Designing a minibinder for 6-carboxy-5,6,7,8-tetrahydropterin synthase

The target is 6-carboxy-5,6,7,8-tetrahydropterin synthase from Armatimonadota.

Target sequence: MFEIRVEKTIACAHRLFDYNGPCEELHGHNYRIEVAYAGTELDRFGMLIDFTDVKRVFNGVLETLDHKYLNDLPAFKDLSPSAENIAKHVYDELKRETFERGTLVSVSVWETPTQVAVYRE

Starting binder: GSELEEFLEYLKRAARENPEVRDTAELMIDLIDKFLEEKGYSEEEVLEMMESFLNSDLDDGEAELYRENLGEEYLEELFEFFPELEEQIRR

Predicted structure:
Amino acid sequence: MFEIRVEKTIACAHRLFDYNGPCEELHGHNYRIEVAYAGTELDRFGMLIDFTDVKRVFNGVLETLDHKYLNDLPAFKDLSPSAENIAKHVYDELKRETFERGTLVSVSVWETPTQVAVYRE
Amino acid sequence: GSELEEFLEYLKRAARENPEVRDTAELMIDLIDKFLEEKGYSEEEVLEMMESFLNSDLDDGEAELYRENLGEEYLEELFEFFPELEEQIRR
């Protein structure tokens, strides 16, 4: 089985909710985000999926988050924009596009250089 | 002008001259515009939000990024706007 991965860092801001209501403090973060696709068959050029095609789809989703105040986005109206919820959101948007070879496996969001949230089905 | 206008000009210079912090500075510039123009916050409120933004980066371990990539002149200017950041960044 082959797996390919593509990553990109985006910069976003958000406000977090707490037990007693939304936190008013503004937080900013550079998120390193990675997508993985896997499969067993390569094309005649030896590729699972052309990286250019993966980058196009991935960057298209990420530009809706990059340089944004996440709390204003529909996806985060009722959900905290945590690394976990960001990973799931990106996964769900990427799942809308399919490739002939290779299946979406996971989306990973690094909240810090050593802490990652991963969403997979 | 105002302290916020001065901070905005600081961010523009920092973004231009310090590539490693450019994305963060550009995000802050966009946020200032959004909160002043779209959300109607006062300039004082927006400055407090920018300090909160920077504190969150420091709490996430980004202090070394600032020390290594801003240079002493830009750090000293930043501390003039937000003195409480100096202790966190220089540790």

All structures and binding effects here are model predictions, so experiments might show something different.

Problem: Binder T24, in helix 2, grazes target N30. Does T24N gain or lose affinity relative to the starting design?

Solution: It is predicted to lose affinity. The candidate cannot be placed reliably on the target, so no contacts explain the loss. The starting design remains the running best.

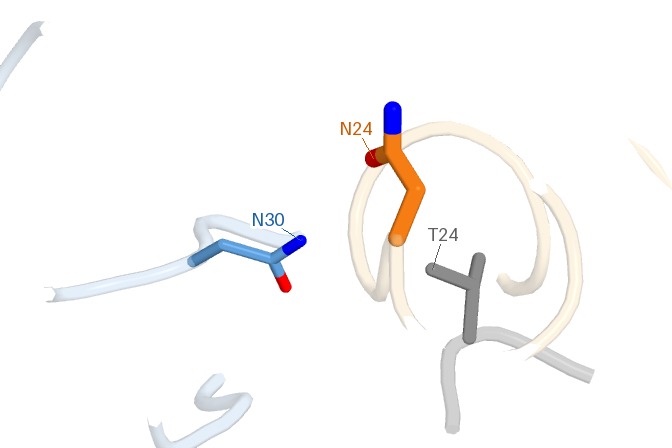
T24N near target N30, with the old side chain gray, the new one orange and target residues blue. Throughout, dashed lines are the polar contacts of just the one model drawn; a bond that most other predictions lack is treated as absent in the text.

Problem: Binder M49, in helix 3, rests against target L26. Is M49D a help, a hindrance or neither?

Solution: A predicted help, and it becomes the running best. The aspartate still meets L26 and adds a salt bridge to target R15, while binder D60 gains contact with target T112. The negative charge probably suits this spot because it pairs with the arginine.

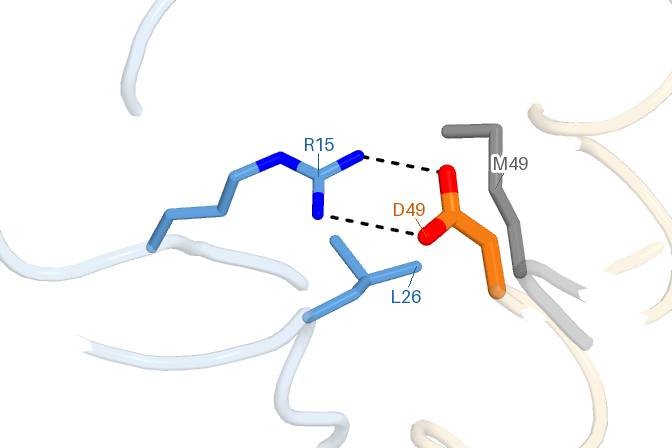
M49D with target R15 and L26.

Problem: Binder T24 still brushes target N30. Is binding enhanced by T24A?

Solution: No, predicted binding is diminished, and the edit is dropped. Alanine makes no lasting target contact, and binder K39 loses its contact with target Y69. A lone methyl group may be too short to reach N30.

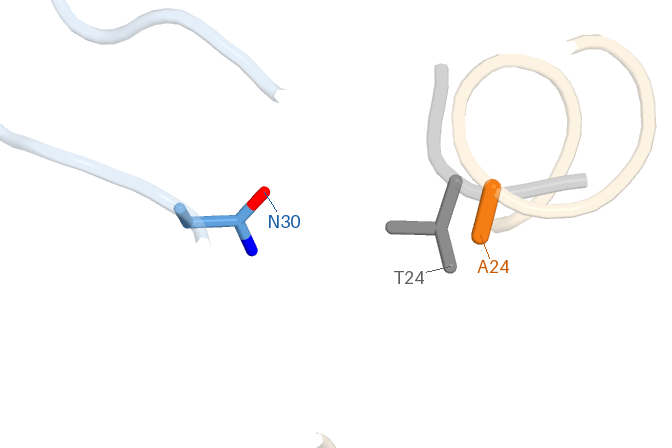
T24A near target N30.

Problem: In binder helix 3, S56 lies against target H27 and hydrogen-bonds to the target G28 backbone. Binder D60 hydrogen-bonds to target H29 and touches target T112. Does S56T+D60N damage binding?

Solution: It does; modelled binding suffers, and neither edit is kept. The H27 and H29 contacts survive, but those with G28 and T112 go, as does binder Y41's hydrogen bond to target R15. These losses may contribute, though neither edit can be blamed alone.

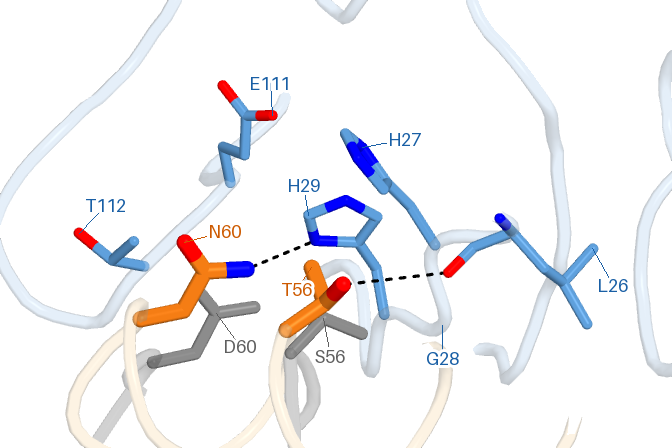
S56T and D60N with target H27, G28, H29 and T112.

Problem: Binder T24, D30 and M50 lightly touch target N30, H67 and L26, respectively. Does T24A+D30L+M50V gain or lose affinity?

Solution: It loses a great deal of predicted affinity and is discarded. No dependable bound arrangement emerges. T24A is unfavorable alone, but the share of the other edits is unknown.

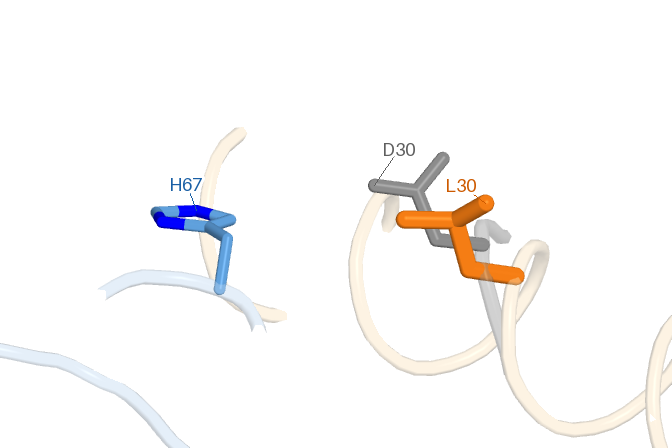
D30L near target H67.

Problem: Binder D23 touches target H67 and hydrogen-bonds to it through the backbone. Binder K34 meets target Y69 and forms a salt bridge with target D72, while binder D49 pairs with target R15 and touches L26. What is the verdict on D23E+K34Y+D49A?

Solution: A hindrance in the model, so the running best stands. Binder Y34 contacts Y69 and hydrogen-bonds to D72, but A49 only skims R15 and L26. Binder E23 reaches target A11 while approaching the negative charge of target D66. Repulsion there and the lost salt bridges plausibly outweigh the new contacts.

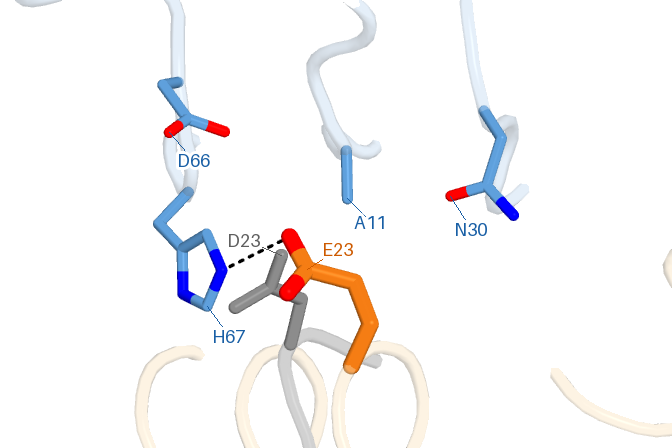
D23E with target A11, N30, D66 and H67.

Problem: Binder K39 touches target Y69 and pairs with target D72. Binder S52 hydrogen-bonds to target E25, and binder S56 meets target H27 and G28. Is binding enhanced by K39Q+S52Q+S56D?

Solution: No, predicted binding is greatly diminished, and the candidate is set aside with its position on the target uncertain. Glutamine cannot form lysine's salt bridge, and aspartate brings negative charge into the region of E25. Either could matter.

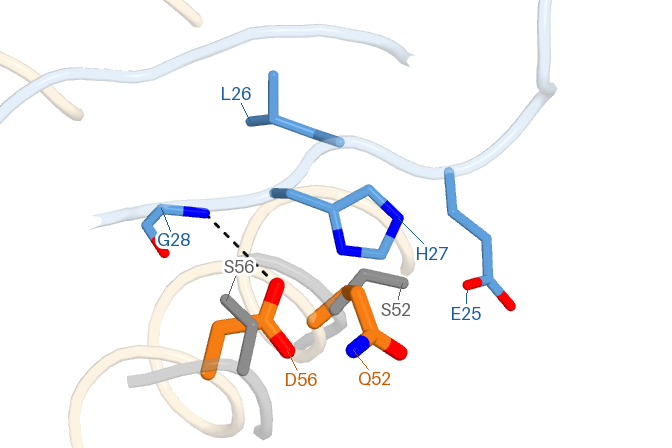
S52Q and S56D with target E25, L26, H27 and G28.

Problem: Binder K39 contacts target Y69 and D72, and binder Y41, in the following loop, hydrogen-bonds to target R15. Does K39P+Y41Q damage binding?

Solution: It does; computed binding suffers, and both edits are dropped. Neither new residue holds a target contact, although binder F53 gains a backbone hydrogen bond with target L26. Proline removes a charge pair and may also disturb the end of helix 2.

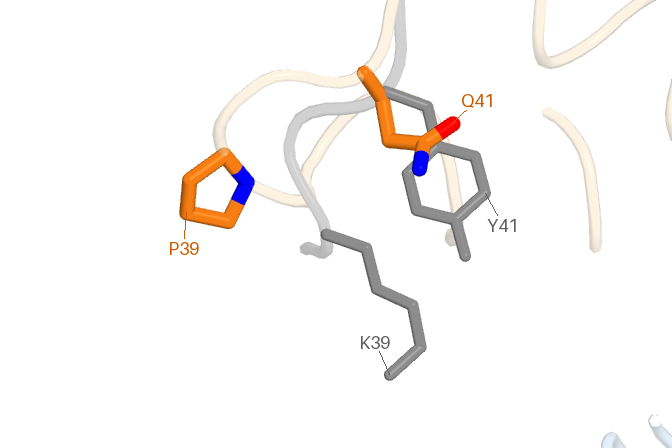
K39P and Y41Q, with the old binder laid onto the new pose and no target residue close enough to draw.

Problem: Binder F35 lies against target L26 and Y69, binder F53 against target A13, L26 and G28, and binder S56 against target H27 and G28. Does F35W+F53W+S56N gain or lose affinity?

Solution: It loses heavily in the prediction and is not kept. The model finds no convincing placement. All three side chains grow, so crowding is a possible cause.

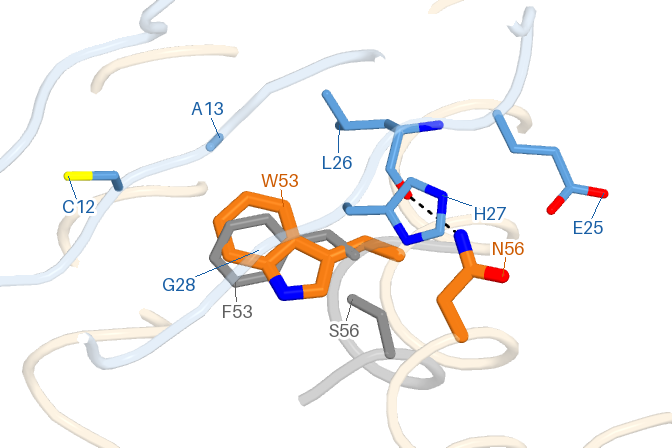
F53W and S56N with target A13, L26, H27 and G28.

Problem: In binder helix 2, E26 grazes target H67, L31 contacts target A13 and Y69, and F35 contacts target L26 and Y69. Is E26M+L31M+F35K a help, a hindrance or neither?

Solution: A large predicted hindrance, leaving the running best unchanged. The binding geometry becomes uncertain. Putting a charged lysine against a hydrophobic patch is a likely cost, though that edit is not tested alone.

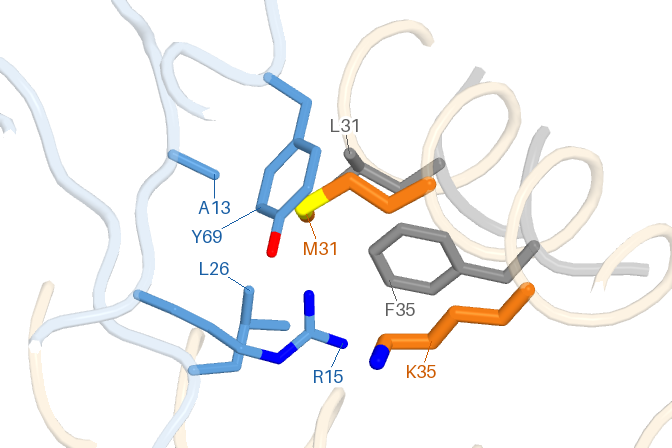
L31M and F35K with target A13, R15, L26 and Y69.

Problem: Binder L8, in helix 1, has no persistent contact with the target. Is binding enhanced by L8V?

Solution: No, modelled binding is diminished, so leucine stays. Valine makes no lasting contact either, and the interface offers no explanation. Being shorter and less suited to helices, it might unsettle the binder's own fold.

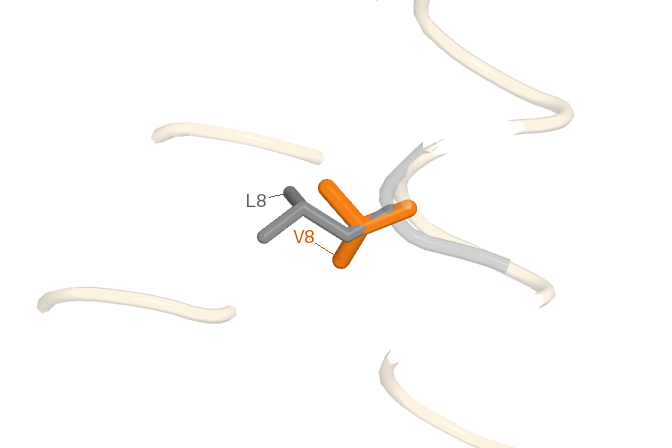
L8V, with no target residue close enough to draw.

Problem: Binder T24 brushes target N30, binder F35 covers target L26 and Y69, and binder K39 meets target Y69 and D72. Does T24S+F35V+K39I damage binding?

Solution: It does; predicted binding suffers badly, and the edits are discarded. No trustworthy complex emerges. Losing both an aromatic ring and a positive charge may leave helix 2 with too little grip around Y69.

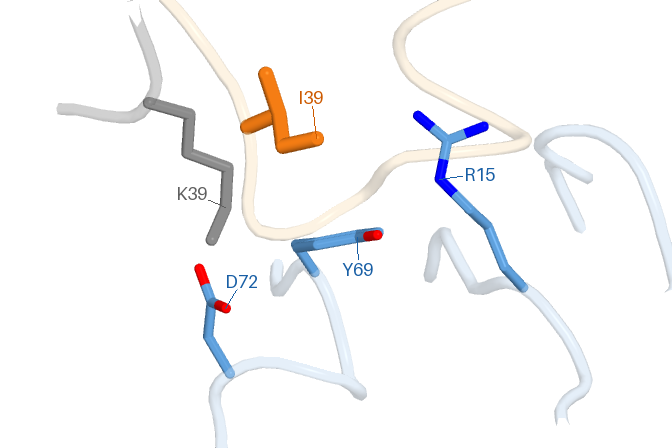
K39I with target R15, Y69 and D72, the variant laid onto the earlier design's pose.

Problem: Binder T24 grazes target N30, binder S56 contacts target H27 and G28, and binder D57 grazes target G28 and N30. Does T24N+S56T+D57V gain or lose affinity?

Solution: It gains predicted affinity, and all three edits enter the running best. Binder N24 hydrogen-bonds to N30, T56 keeps the H27 contact, and V57 settles against G28. The gain comes despite lost hydrogen bonds to target G28, H67 and R15. Valine may suit the exposed surface at a glycine better than a charged group does. T24N is unfavorable alone, so its value appears to depend on its companions.

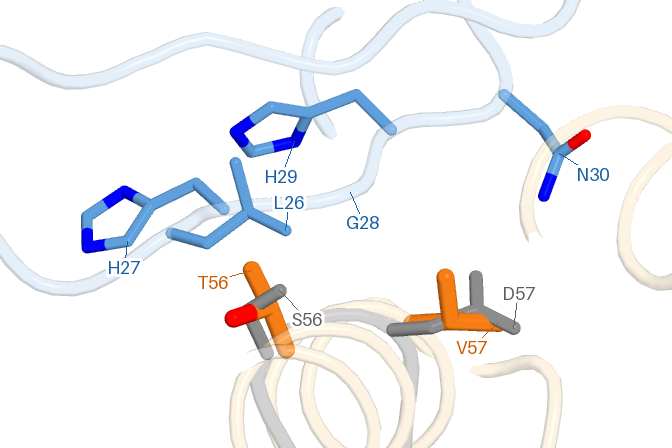
S56T and D57V with target H27, G28, H29 and N30.

Problem: Binder K34 touches target Y69 and pairs with target D72. Binder E62, in helix 4, touches and hydrogen-bonds to target N30, while binder I89, in helix 6, has no steady contact. What is the verdict on K34L+E62M+I89V?

Solution: A predicted help, and all three are carried forward. Binder L34 lies against Y69, M62 lies against N30, and V89 stays out of contact. Binder K39 regains Y69, and binder E38 no longer sits near the like charge of D72. Nonpolar contact and less repulsion may repay the lost salt bridge and hydrogen bond, but no edit is isolated.

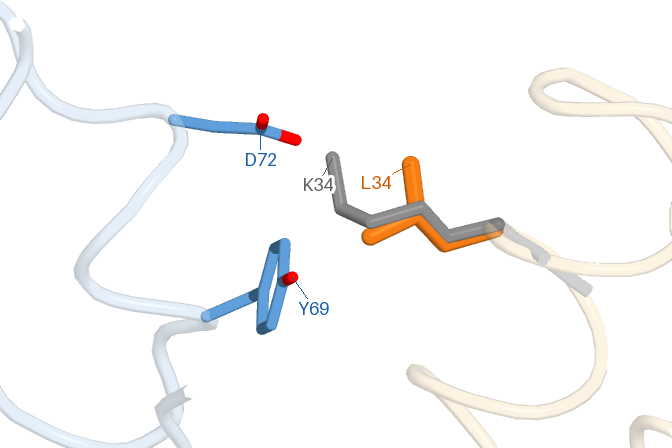
K34L with target Y69 and D72.

Problem: Binder L31, F35 and F53 together cover target A13, L26, G28 and Y69. Is binding enhanced by L31Y+F35L+F53Q?

Solution: No, computed binding is sharply diminished, and the running best stands. The candidate has no reliable docking position. Reshaping this hydrophobic cluster and adding polar groups probably spoils its fit.

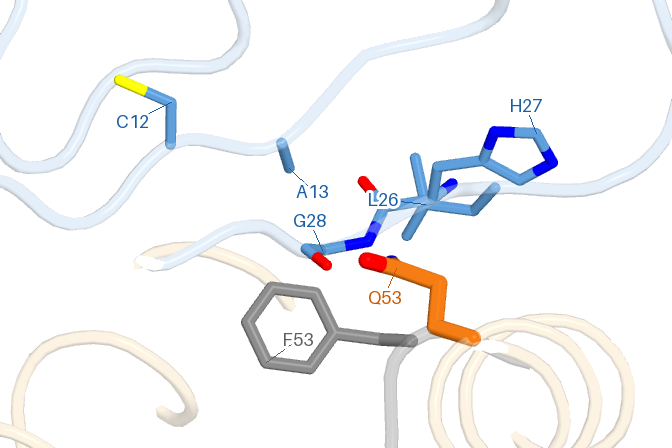
F53Q with target A13, L26, H27 and G28, the variant laid onto the earlier design's pose.

Problem: Binder E26 now hydrogen-bonds to target H67. Does E26S damage binding?

Solution: It doesn't; predicted binding is about the same, and the edit is not adopted. Serine also hydrogen-bonds to H67, and binder D23 regains its backbone bond to that histidine. A polar group seems sufficient here, charged or not.

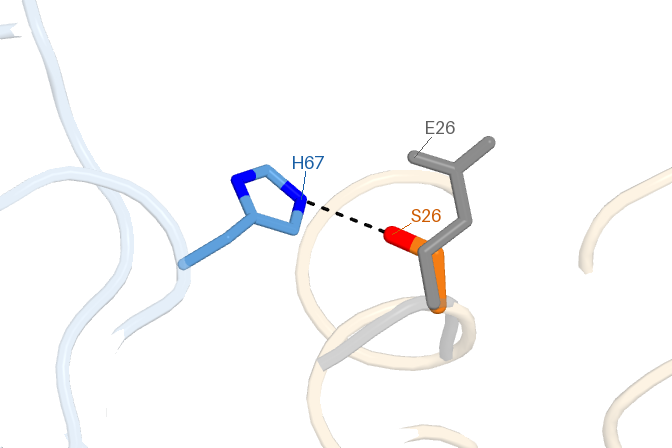
E26S with target H67.

Problem: Binder F35 contacts target L26 and Y69, binder K39 contacts target Y69 and D72, and binder F53 contacts target A13, L26 and G28. Does F35E+K39R+F53Y gain or lose affinity?

Solution: It loses affinity in the model and is dropped. Binder E35 forms a salt bridge with target R15, R39 keeps the one with D72, and Y53 still meets A13 and G28. However, these positions lose their contacts with L26 and Y69, which suggests that a new charge pair cannot replace that hydrophobic cover.

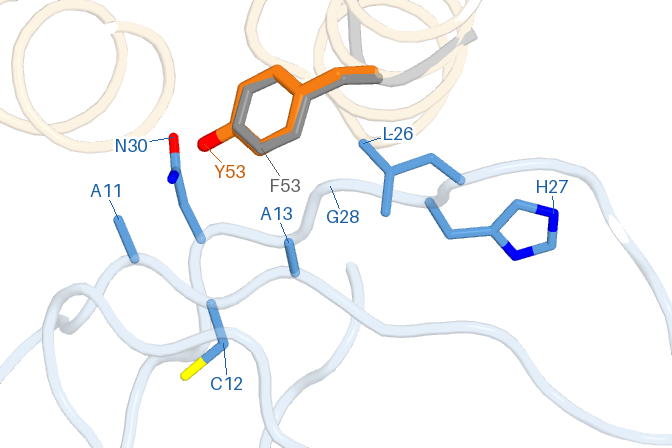
F53Y with target A13, L26, H27 and G28.

Problem: Binder L31 sits against target A13 and Y69, while binder D60 hydrogen-bonds to target H29 and touches T112. Is L31R+D60E a help, a hindrance or neither?

Solution: A severe predicted hindrance, so neither edit is kept. The model cannot settle on a bound arrangement. A long, charged arginine probably fits poorly in the hydrophobic cluster, though the longer acid at binder position 60 may contribute.

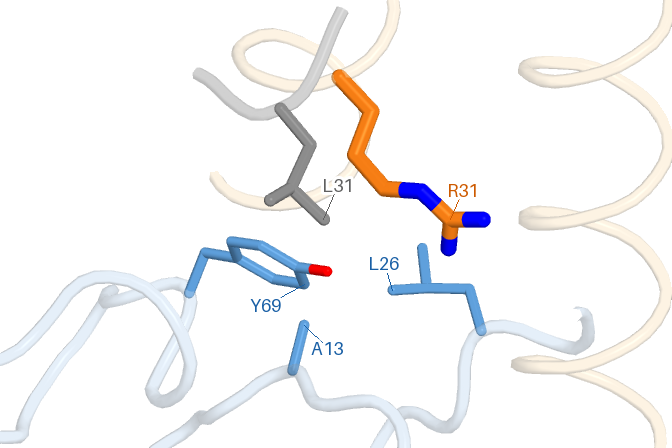
L31R with target A13, L26 and Y69, the variant laid onto the earlier design's pose.

Problem: Binder D30 skims target H67, and binder D60 contacts target H29 and T112. Is binding enhanced by D30I+D60N?

Solution: Yes, predicted binding is enhanced, and the candidate becomes the running best. Isoleucine rests against H67, while asparagine keeps both earlier contacts and adds a hydrogen bond to the target G28 backbone. Unlike aspartate, its amide can donate such a bond. D60N also appears in an earlier unfavorable pair, so the credit belongs to the combination.

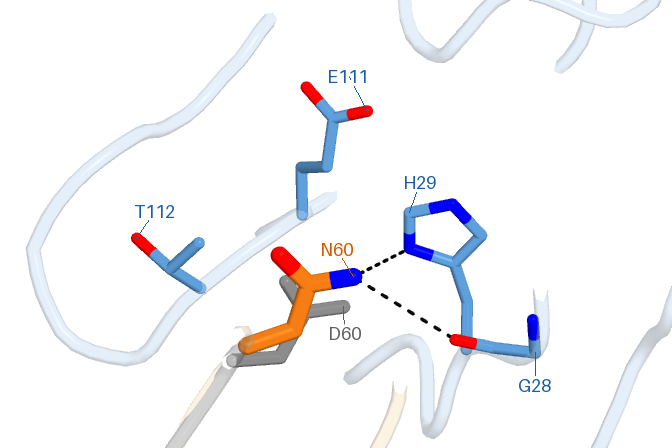
D60N with target G28, H29, E111 and T112.

This candidate is the best overall, with a confidently modelled interface and far better predicted binding than the start. It carries T24N+D30I+K34L+M49D+S56T+D57V+D60N+E62M+I89V.

Final binder: GSELEEFLEYLKRAARENPEVRDNAELMIILIDLFLEEKGYSEEEVLEDMESFLNTVLDNGMAELYRENLGEEYLEELFEFFPELEEQVRR

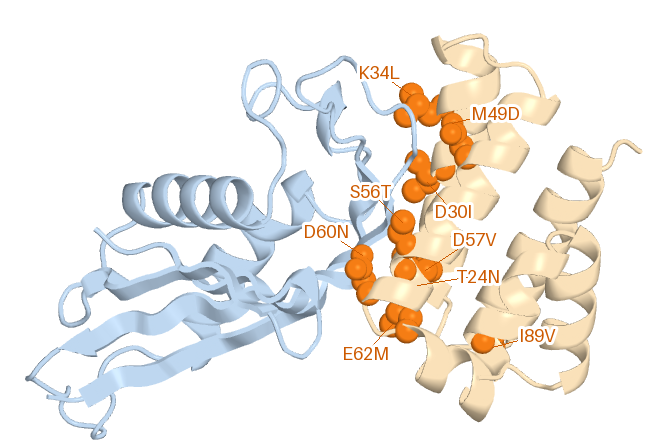
The final complex, with the target pale blue, the binder pale orange and side chains that differ from the start as orange spheres.

The predictions favor a hydrophobic center on binder helices 2 and 3. Binder L31, F35 and F53 cover target A13, L26 and Y69, and binder L27, never edited, lies against target A11, C12 and H67. Favored combinations extend this nonpolar surface with binder I30, L34, V57 and M62, against target H67, Y69, G28 and N30, respectively.

Around that center, the predictions favor an acid at binder position 49 for target R15, the only gain traced to a single edit, and a positive charge at binder position 39 for target D72. Polar side chains at binder positions 24, 26, 52, 56 and 60 supply hydrogen bonds to target N30, H67, H29 and the backbone of L26 and G28.

They disfavor charging or reshaping binder positions 31, 35 and 53, removing the charge at binder position 39, and placing an acid near target D66, although that evidence comes from combined edits. They also disfavor alanine at binder position 24 and valine at position 8, even though the latter makes no steady contact with the target.